A protein surface that mixes greasy side chains with charged ones poses a double problem: a binder must cover the hydrocarbon while leaving the charges and backbone groups with partners or access to water. The site here combines isoleucine, valine and leucine with arginine and aspartate, spread over strands and loops. It belongs to 1857_t:CDS:1, a protein from Diversisporales, and the sequence may represent just one domain.

Target sequence: MYFRYINEEHPGITIEQITGKATELEVESCENISSVKRKFQDKEGIEPENQRLIFKDKPLDDKKMLSEYNIKNGDTLHLVVRLRGGSN

Starting binder, a nanobody of 114 residues: DVQLQESGGGLVQAGGSLRLSCAASGSISSFWSMGWWRQAPGKEREFVARIDDDGDTELADSVKGRFTISIDSAENTLALQMNRLKPEDTAVYYCFAVDEGLYWGQGTQVTVSS

Predicted starting complex, target first:
Amino acid sequence: MYFRYINEEHPGITIEQITGKATELEVESCENISSVKRKFQDKEGIEPENQRLIFKDKPLDDKKMLSEYNIKNGDTLHLVVRLRGGSN
Amino acid sequence: DVQLQESGGGLVQAGGSLRLSCAASGSISSFWSMGWWRQAPGKEREFVARIDDDGDTELADSVKGRFTISIDSAENTLALQMNRLKPEDTAVYYCFAVDEGLYWGQGTQVTVSS
């Protein structure tokens, strides 16, 4: 029995910012949300404390794993970045 | 439990102006971000503009210089002033608000005719 891979070269998830900007991250199902936020920081330079990750309109807890939210390969998470300190 | 209600949509000629409003059931100052998305038929949702609780704003490149986002604290509403409208701005416009979670309005139709 054979499985067909759809995103074999990019197993992971898409992080779509509230602005519509999309970032693909390679992740594991056992990976926790804090690790996902750190991977996003590595790509985009936003500190995890300024990231709010949301899946199906629910906020994601930093200590929980992707699998606990039933987040699968190819899913899209929404990210809201807190703008800090206004225009200064 | 947050309820958002958009208003101000309608039909307008290209080059015209329209002002959208979004009323919230709670105090608007309690959100750390509010803004607008839009969706045209057969297209994915597109970010339009947002304003944070300190007054900082961000607008999509496609609307910079034409749209202005603001908060009316006295009326407890979020507003989107849309100027020099183009047919490509035709969409359902959705208000959103962010605190612990992400909340959405029901949308208001904006149609720009040539």

All structures and binding effects described here are computed, and none is measured. Residues are numbered sequentially along each chain, not by an antibody scheme.

The target presents Arg52, Ile54, Val80 and Val81 on strands, and Ile18, Thr19, Asp57, Pro59 and the stretch from Arg82 to Gly85 in loops. The nanobody meets them with its three binding loops, CDR1 to CDR3, and with framework residues Trp37 and Phe47, both of which lie against the target's Ile18. Every substitution is in the binder. Each variant is built on and compared with the baseline, meaning the best design so far, which is initially the starting nanobody.

The first variant is p.Asp54Leu + p.Val98Trp. Asp54, in CDR2, only grazes the target's Leu83, Arg84 and Gly85, while Val98, in CDR3, rests on the target's Val80. The change seems to do nothing for predicted binding. Leu54 meets the target's Arg82 and Arg84, and Trp98 spreads across its Arg52, Ile54 and Val80. However, binder Trp37 loses its packing against target Ile18, as does binder Asp52 against target Leu83. The gains and losses may cancel, and neither substitution is kept.

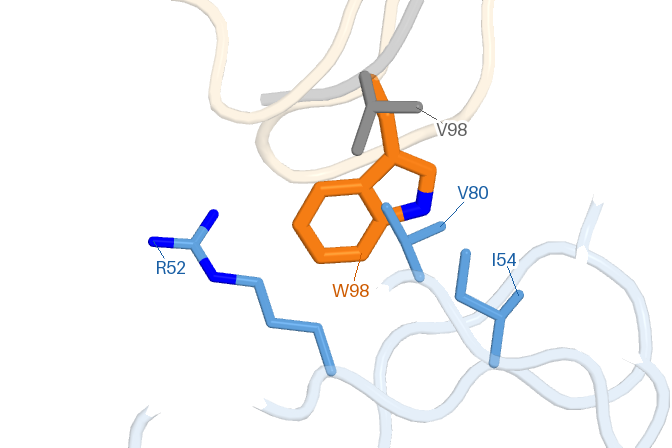
The p.Val98Trp substitution beside target Arg52, Ile54 and Val80, with the old side chain gray, the new one orange and target residues blue. These views use one predicted model apiece and draw its polar contacts as dashes; the text goes by what most predictions agree on, which may be fewer bonds.

In p.Trp32Thr + p.Leu102Phe, the outgoing CDR1 tryptophan lies against the target's Arg52 and Arg82, and the CDR3 leucine against its Ile18. Predicted binding moves downward. The variant has no reliable modelled placement, so its contacts are unknown. Threonine may be too small to replace a ring against the arginines, but the phenylalanine could equally be responsible.

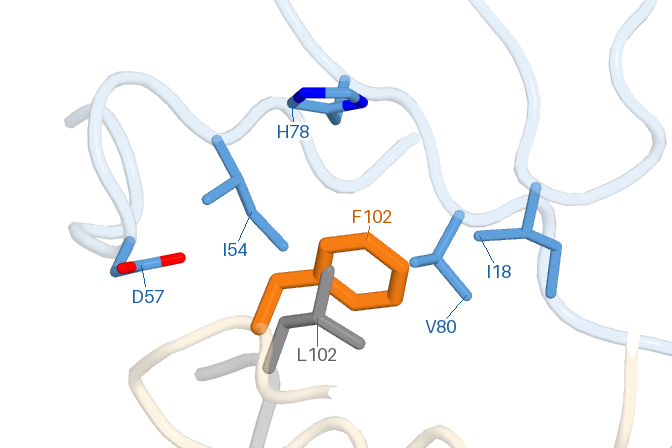
The p.Leu102Phe substitution with target Ile18, Ile54, Asp57, His78 and Val80.

The variant p.Trp32Gln + p.Asp52Pro + p.Glu100Asp + p.Leu102Met alters those same positions and two others. Asp52, in CDR2, touches the target's Leu83 and hydrogen-bonds to its backbone, while the backbone of Glu100, in CDR3, bonds to the target's Arg52. The prediction is a regression from the baseline, again without a dependable structure. Removing both an aromatic ring and a hydrogen-bonding side chain could be costly, though the four effects cannot be separated.

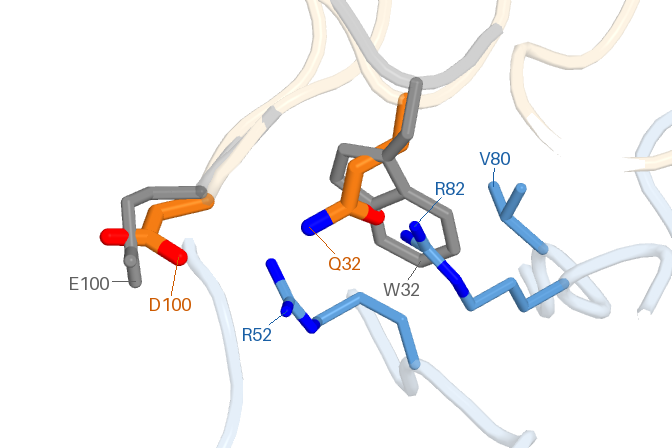
The p.Trp32Gln and p.Glu100Asp substitutions near target Arg52, Val80 and Arg82, with the variant laid onto the baseline's pose.

Next comes p.Arg50Phe + p.Phe96Glu. Arg50, in CDR2, contacts the target's Ile18 and Leu83 and hydrogen-bonds to the backbone of its Val81. Phe96, in CDR3, also leans on that isoleucine. Against the baseline, the pair likely loses on predicted binding, and no arrangement is modelled with confidence. One plausible cause is the cost of stripping water from a glutamate to set it against hydrocarbon.

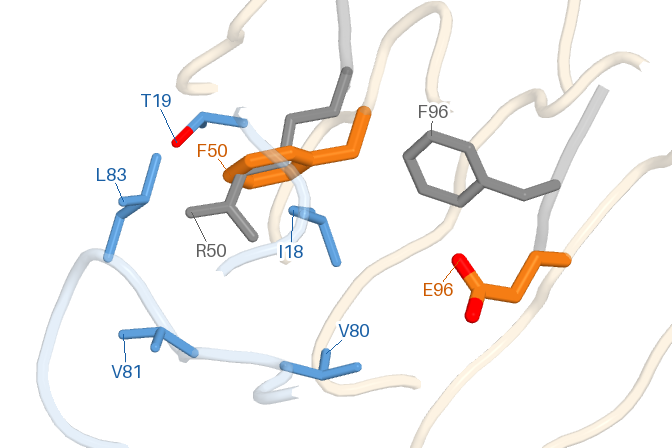
The p.Arg50Phe and p.Phe96Glu substitutions among target Ile18, Thr19, Val80, Val81 and Leu83.

The single substitution p.Arg50Val tests that arginine alone, removing the long side chain that reaches the target's Ile18, Val81 and Leu83. It appears to leave predicted binding unchanged. Val50 makes no persistent contact with the target, while binder Trp37 gains one with target Gly20. The arginine thus seems dispensable in this setting, despite its hydrogen bond, but the baseline retains it.

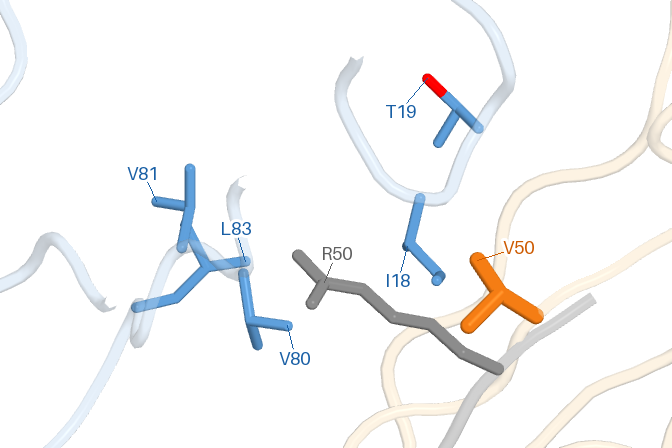
The p.Arg50Val substitution with target Ile18, Thr19, Val80, Val81 and Leu83.

With p.Asp99Glu, a CDR3 residue whose backbone bonds to the target's Arg52 grows by one methylene group. Predicted binding moves upward, and this variant becomes the baseline. Glu99 keeps the same bond, and the gains appear elsewhere: binder Asp54 forms a salt bridge with target Arg84, and binder Leu102 makes a backbone-to-backbone hydrogen bond with target Asp57. The substitution may let the loop settle differently, although the contacts do not show how.

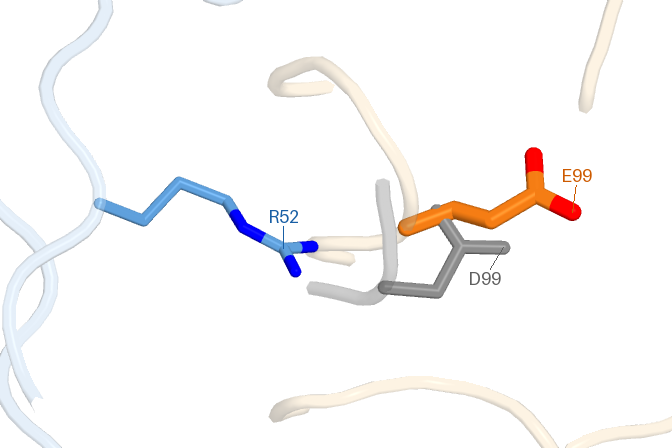
The p.Asp99Glu substitution beside target Arg52.

The substitution p.Thr57Asn replaces a CDR2 residue that just brushes the target's Leu83. The model registers no real change from the baseline. Asn57 is equally peripheral, which probably explains the indifference. Binder Glu100 picks up target Pro59, while the salt bridge from binder Asp54 to target Arg84 disappears. Thr57 stays.

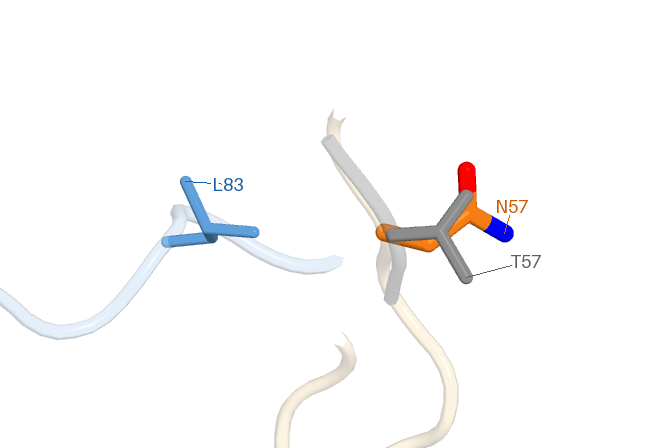
The p.Thr57Asn substitution near target Leu83.

In p.Asp52Pro + p.Gly101Arg, the aspartate bonded to the target's Leu83 backbone is replaced along with a CDR3 glycine that skims the target's Ile54, Asp57 and Pro59. Against the baseline, this variant is expected to lose heavily on binding, and it yields no trustworthy complex. Proline cannot supply the side-chain hydrogen bond and restricts the loop, while arginine may not fit where glycine sat. Either could account for the loss.

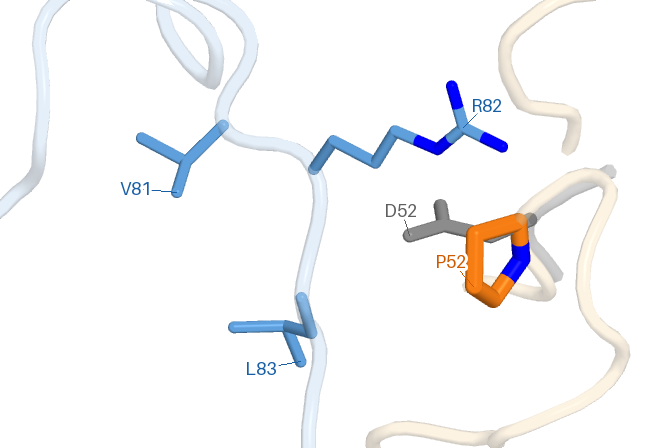
The p.Asp52Pro substitution with target Val81, Arg82 and Leu83.

The variant p.Asp52Ser + p.Leu102Ile shortens the same aspartate and moves the branch point of Leu102, which now touches the target's Ile18 and Ile54 and bonds to the backbone of its Asp57. The change seems to hurt predicted binding. Ser52 still touches target Leu83 but has no hydrogen bond to it, and Ile102 retains only target Ile54. Binder Asp54 also loses its salt bridge. The missing backbone bonds on both sides of the site offer a reasonable explanation.

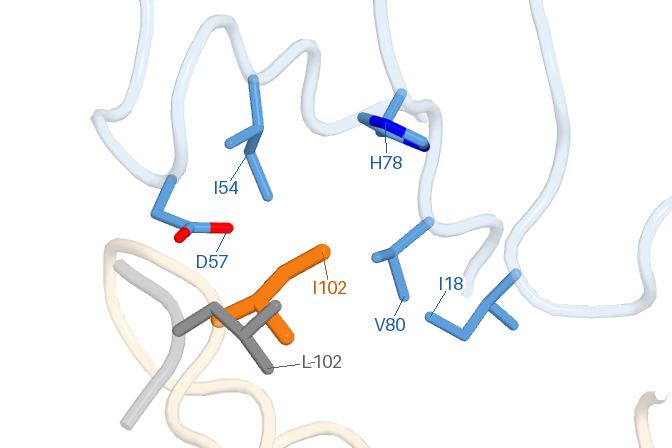
The p.Leu102Ile substitution with target Ile18, Ile54, Asp57, His78 and Val80.

The pair p.Arg50Lys + p.Leu102Phe keeps a positive charge at the position facing the target's Ile18, Val81 and Leu83, and enlarges the leucine beside its Ile18, Ile54 and Asp57. The predicted direction of binding is downward, with no credible placement to inspect. Because valine is tolerated at binder position 50 and Phe102 appears in an earlier loss, suspicion falls on the ring, though lysine is not cleared.

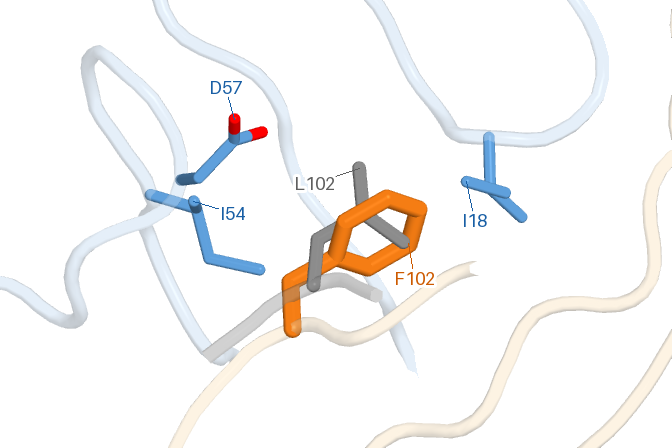
The p.Leu102Phe substitution beside target Ile18, Ile54 and Asp57.

Four positions change in p.Ser33Leu + p.Asp52Glu + p.Phe96Leu + p.Leu102Val. Ser33, in CDR1, lightly touches the target's Val80, Asp52 bonds to its Leu83, and Phe96 and Leu102 both cover its Ile18. The computed result is a large regression from the baseline, and the binder's position is uncertain. Shrinking two residues around the same isoleucine may leave it poorly covered, but no single substitution can be blamed.

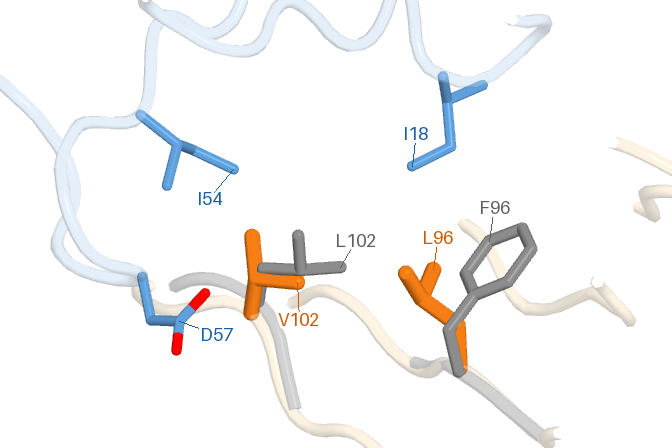
The p.Leu102Val and p.Phe96Leu substitutions near target Ile18, Ile54 and Asp57, with the variant laid onto the baseline's pose.

The variant p.Arg50Glu + p.Asp52Val replaces the CDR2 side chains that bond to the target's backbone at Val81 and Leu83, respectively. It likely loses to the baseline on predicted binding, and the model settles on no convincing complex. Valine cannot make the aspartate's hydrogen bond, and glutamate may be ill suited to the hydrocarbon and backbone carbonyls near the arginine.

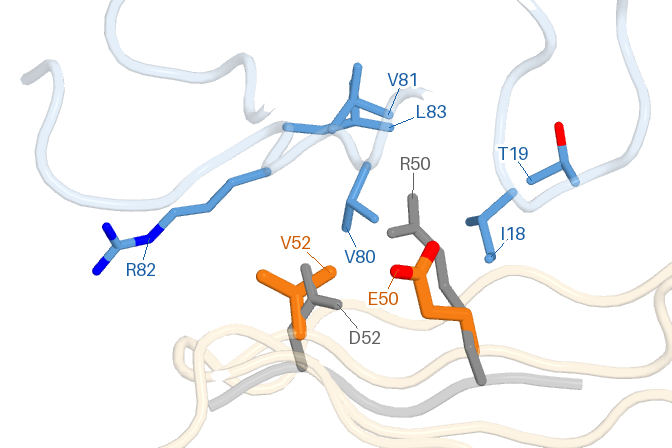
The p.Arg50Glu and p.Asp52Val substitutions with target Ile18, Thr19 and Val80 through Leu83.

In p.Asp52Glu + p.Asp54Leu, the residue bonded to the target's Leu83 is lengthened, and the salt-bridge partner of its Arg84 loses its charge. The change seems to make no difference to predicted binding, so the baseline stands. Glu52 preserves the bond and the packing and also reaches target Arg82, whereas Leu54 merely skirts target Ser87. A longer polar residue therefore appears acceptable at binder position 52, which suggests that Glu52 alone does not explain the earlier large loss.

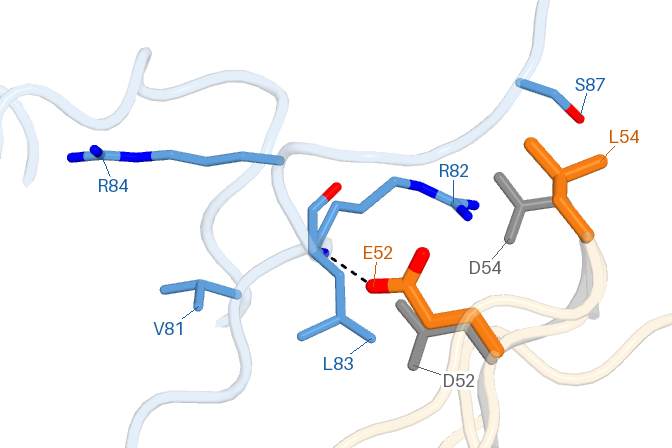
The p.Asp52Glu and p.Asp54Leu substitutions with target Val81 through Arg84 and Ser87.

Next is p.Trp32Phe + p.Asp52Gln. In the present baseline, Trp32 spans the target's Asn50, Gln51, Arg52, Val80 and Arg82, and Asp52 still bonds to its Leu83. Predicted binding moves upward, and both substitutions are carried forward. Phe32 lies against target Arg52, Val80, Val81 and Arg82. Gln52 keeps the Leu83 contacts and adds target Arg82. Binder Asp54 switches its salt bridge from target Arg84 to Arg82, and binder Glu100 meets target Pro59. A compact ring and a longer, neutral hydrogen-bonding group may fit this stretch better, though their contributions are not separated.

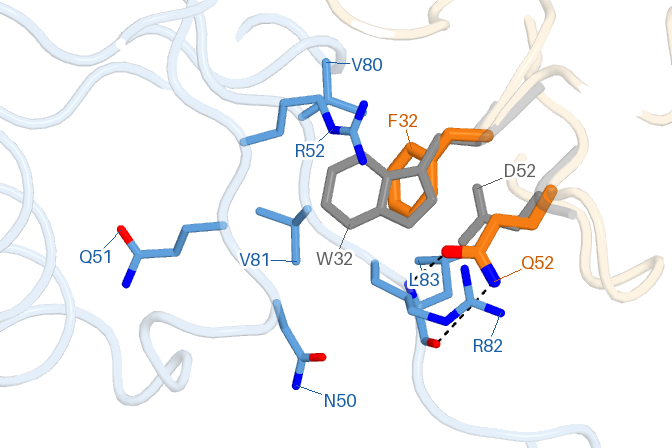
The p.Trp32Phe and p.Asp52Gln substitutions with target Asn50 through Arg52 and Val80 through Leu83.

The variant p.Asp56Met + p.Glu100Asp changes a CDR2 aspartate lying against the target's Leu83 and the CDR3 glutamate beside its Pro59. The prediction is an improvement, and the pair enters the baseline. Met56 extends along target Leu83, Arg84 and Gly85, while Asp100 keeps the proline contact. A flexible nonpolar chain plausibly suits leucine better than a carboxylate does, but the shorter acid may contribute too.

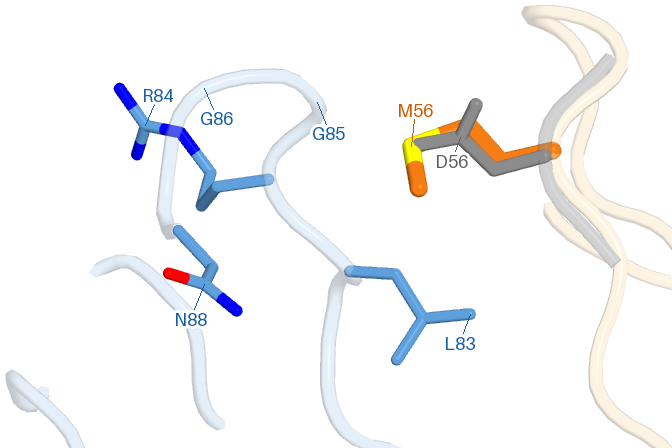
The p.Asp56Met substitution with target Leu83 through Gly86 and Asn88.

The variant p.Ser33Gln + p.Asp53Phe + p.Thr57Asn + p.Phe96Trp involves all three loops. Ser33 now has no lasting target contact, and Asp53, in CDR2, forms a salt bridge with the target's Arg82. Thr57 brushes the target's Leu83, and Phe96 rests on its Ile18. Against the baseline, the set likely wins on predicted binding, and all four are kept. Gln33 reaches target Val80 and hydrogen-bonds to the Val81 backbone, while Trp96 maintains the isoleucine contact. Phe53 finds no consistent partner, and Asn57 remains marginal. Binder Val98 gains target Ile54, and binder Glu58 loses target Leu83. The new hydrogen bond and larger ring may outweigh the surrendered salt bridge, although neither is tested alone.

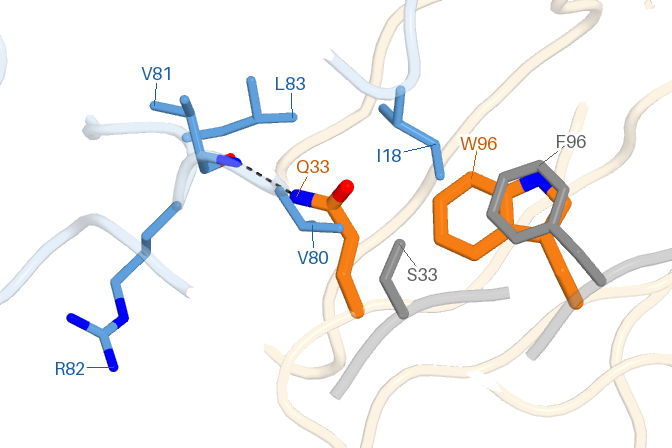
The p.Ser33Gln and p.Phe96Trp substitutions with target Ile18 and Val80 through Leu83.

In p.Phe32Ile + p.Leu102Met, the outgoing ring contacts the target's Arg52, Val80, Val81 and Arg82, and the leucine lies against its Ile54 and Asp57, bonding to the latter's backbone. The change seems to hurt predicted binding and is not kept. Ile32 touches only target Arg52. Met102 preserves the backbone bond and contacts target Ile18 and Ile54, but binder Val98 loses target Ile54. The reduced coverage at binder position 32 is the more evident cause, without excluding an effect of methionine.

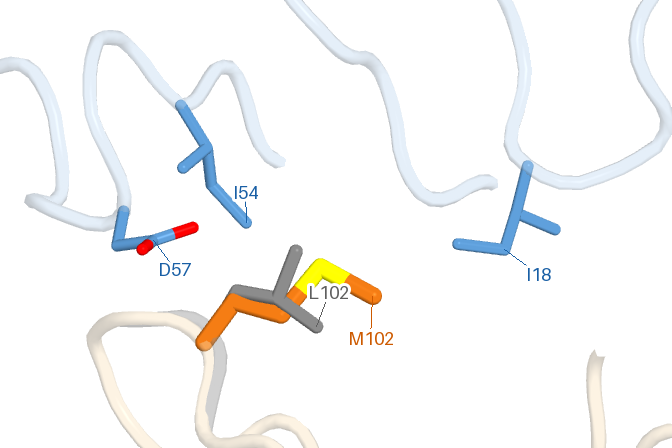
The p.Leu102Met substitution with target Ile18, Ile54 and Asp57.

The best design overall carries p.Trp32Phe + p.Ser33Gln + p.Asp52Gln + p.Asp53Phe + p.Asp56Met + p.Thr57Asn + p.Phe96Trp + p.Asp99Glu + p.Glu100Asp. Its predicted binding is far better than that of the starting nanobody, and its interface is modelled with confidence.

Final sequence: DVQLQESGGGLVQAGGSLRLSCAASGSISSFFQMGWWRQAPGKEREFVARIQFDGMNELADSVKGRFTISIDSAENTLALQMNRLKPEDTAVYYCWAVEDGLYWGQGTQVTVSS

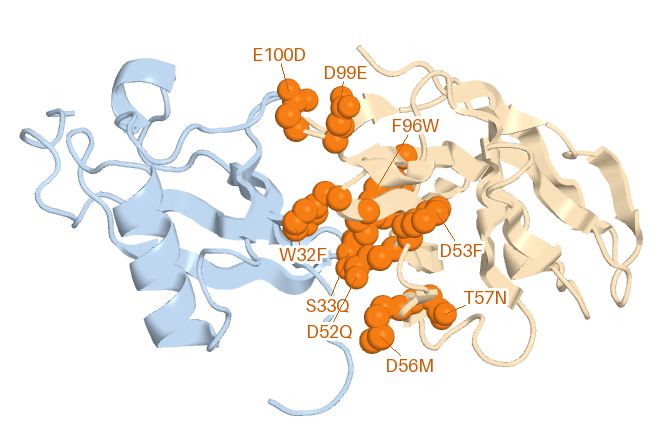
The final complex, with the target pale blue, the binder pale orange and the side chains that differ from the start as orange spheres.

For this target, the predictions favor nonpolar coverage combined with hydrogen bonds to exposed backbone. The target's Ile18 is covered by binder Trp37, Phe47, Arg50 and Trp96, with an aromatic residue preferred at position 96. The target's Arg52 and its stretch from Val80 to Arg82 appear to want a ring at binder position 32. Polar side chains with sufficient reach suit binder positions 33 and 52, where glutamines bond to the backbone of target Val81 and Leu83, and flexible Met56 covers that leucine. In CDR3, the favored arrangement sets Val98 against target Ile54 and Val80, bonds the Glu99 backbone to target Arg52, and places Asp100 beside target Pro59. Binder Leu102, touching target Ile54 and bonded to the Asp57 backbone, is best left alone, since every variant replacing it fares worse.

The predictions discourage nonaromatic residues at binder positions 32 and 96, proline, serine or valine at 52, and arginine at 101, although all of these warnings rest on combined substitutions. Salt bridges to the target's arginines appear negotiable, and added contacts count for little when they come at the expense of existing ones.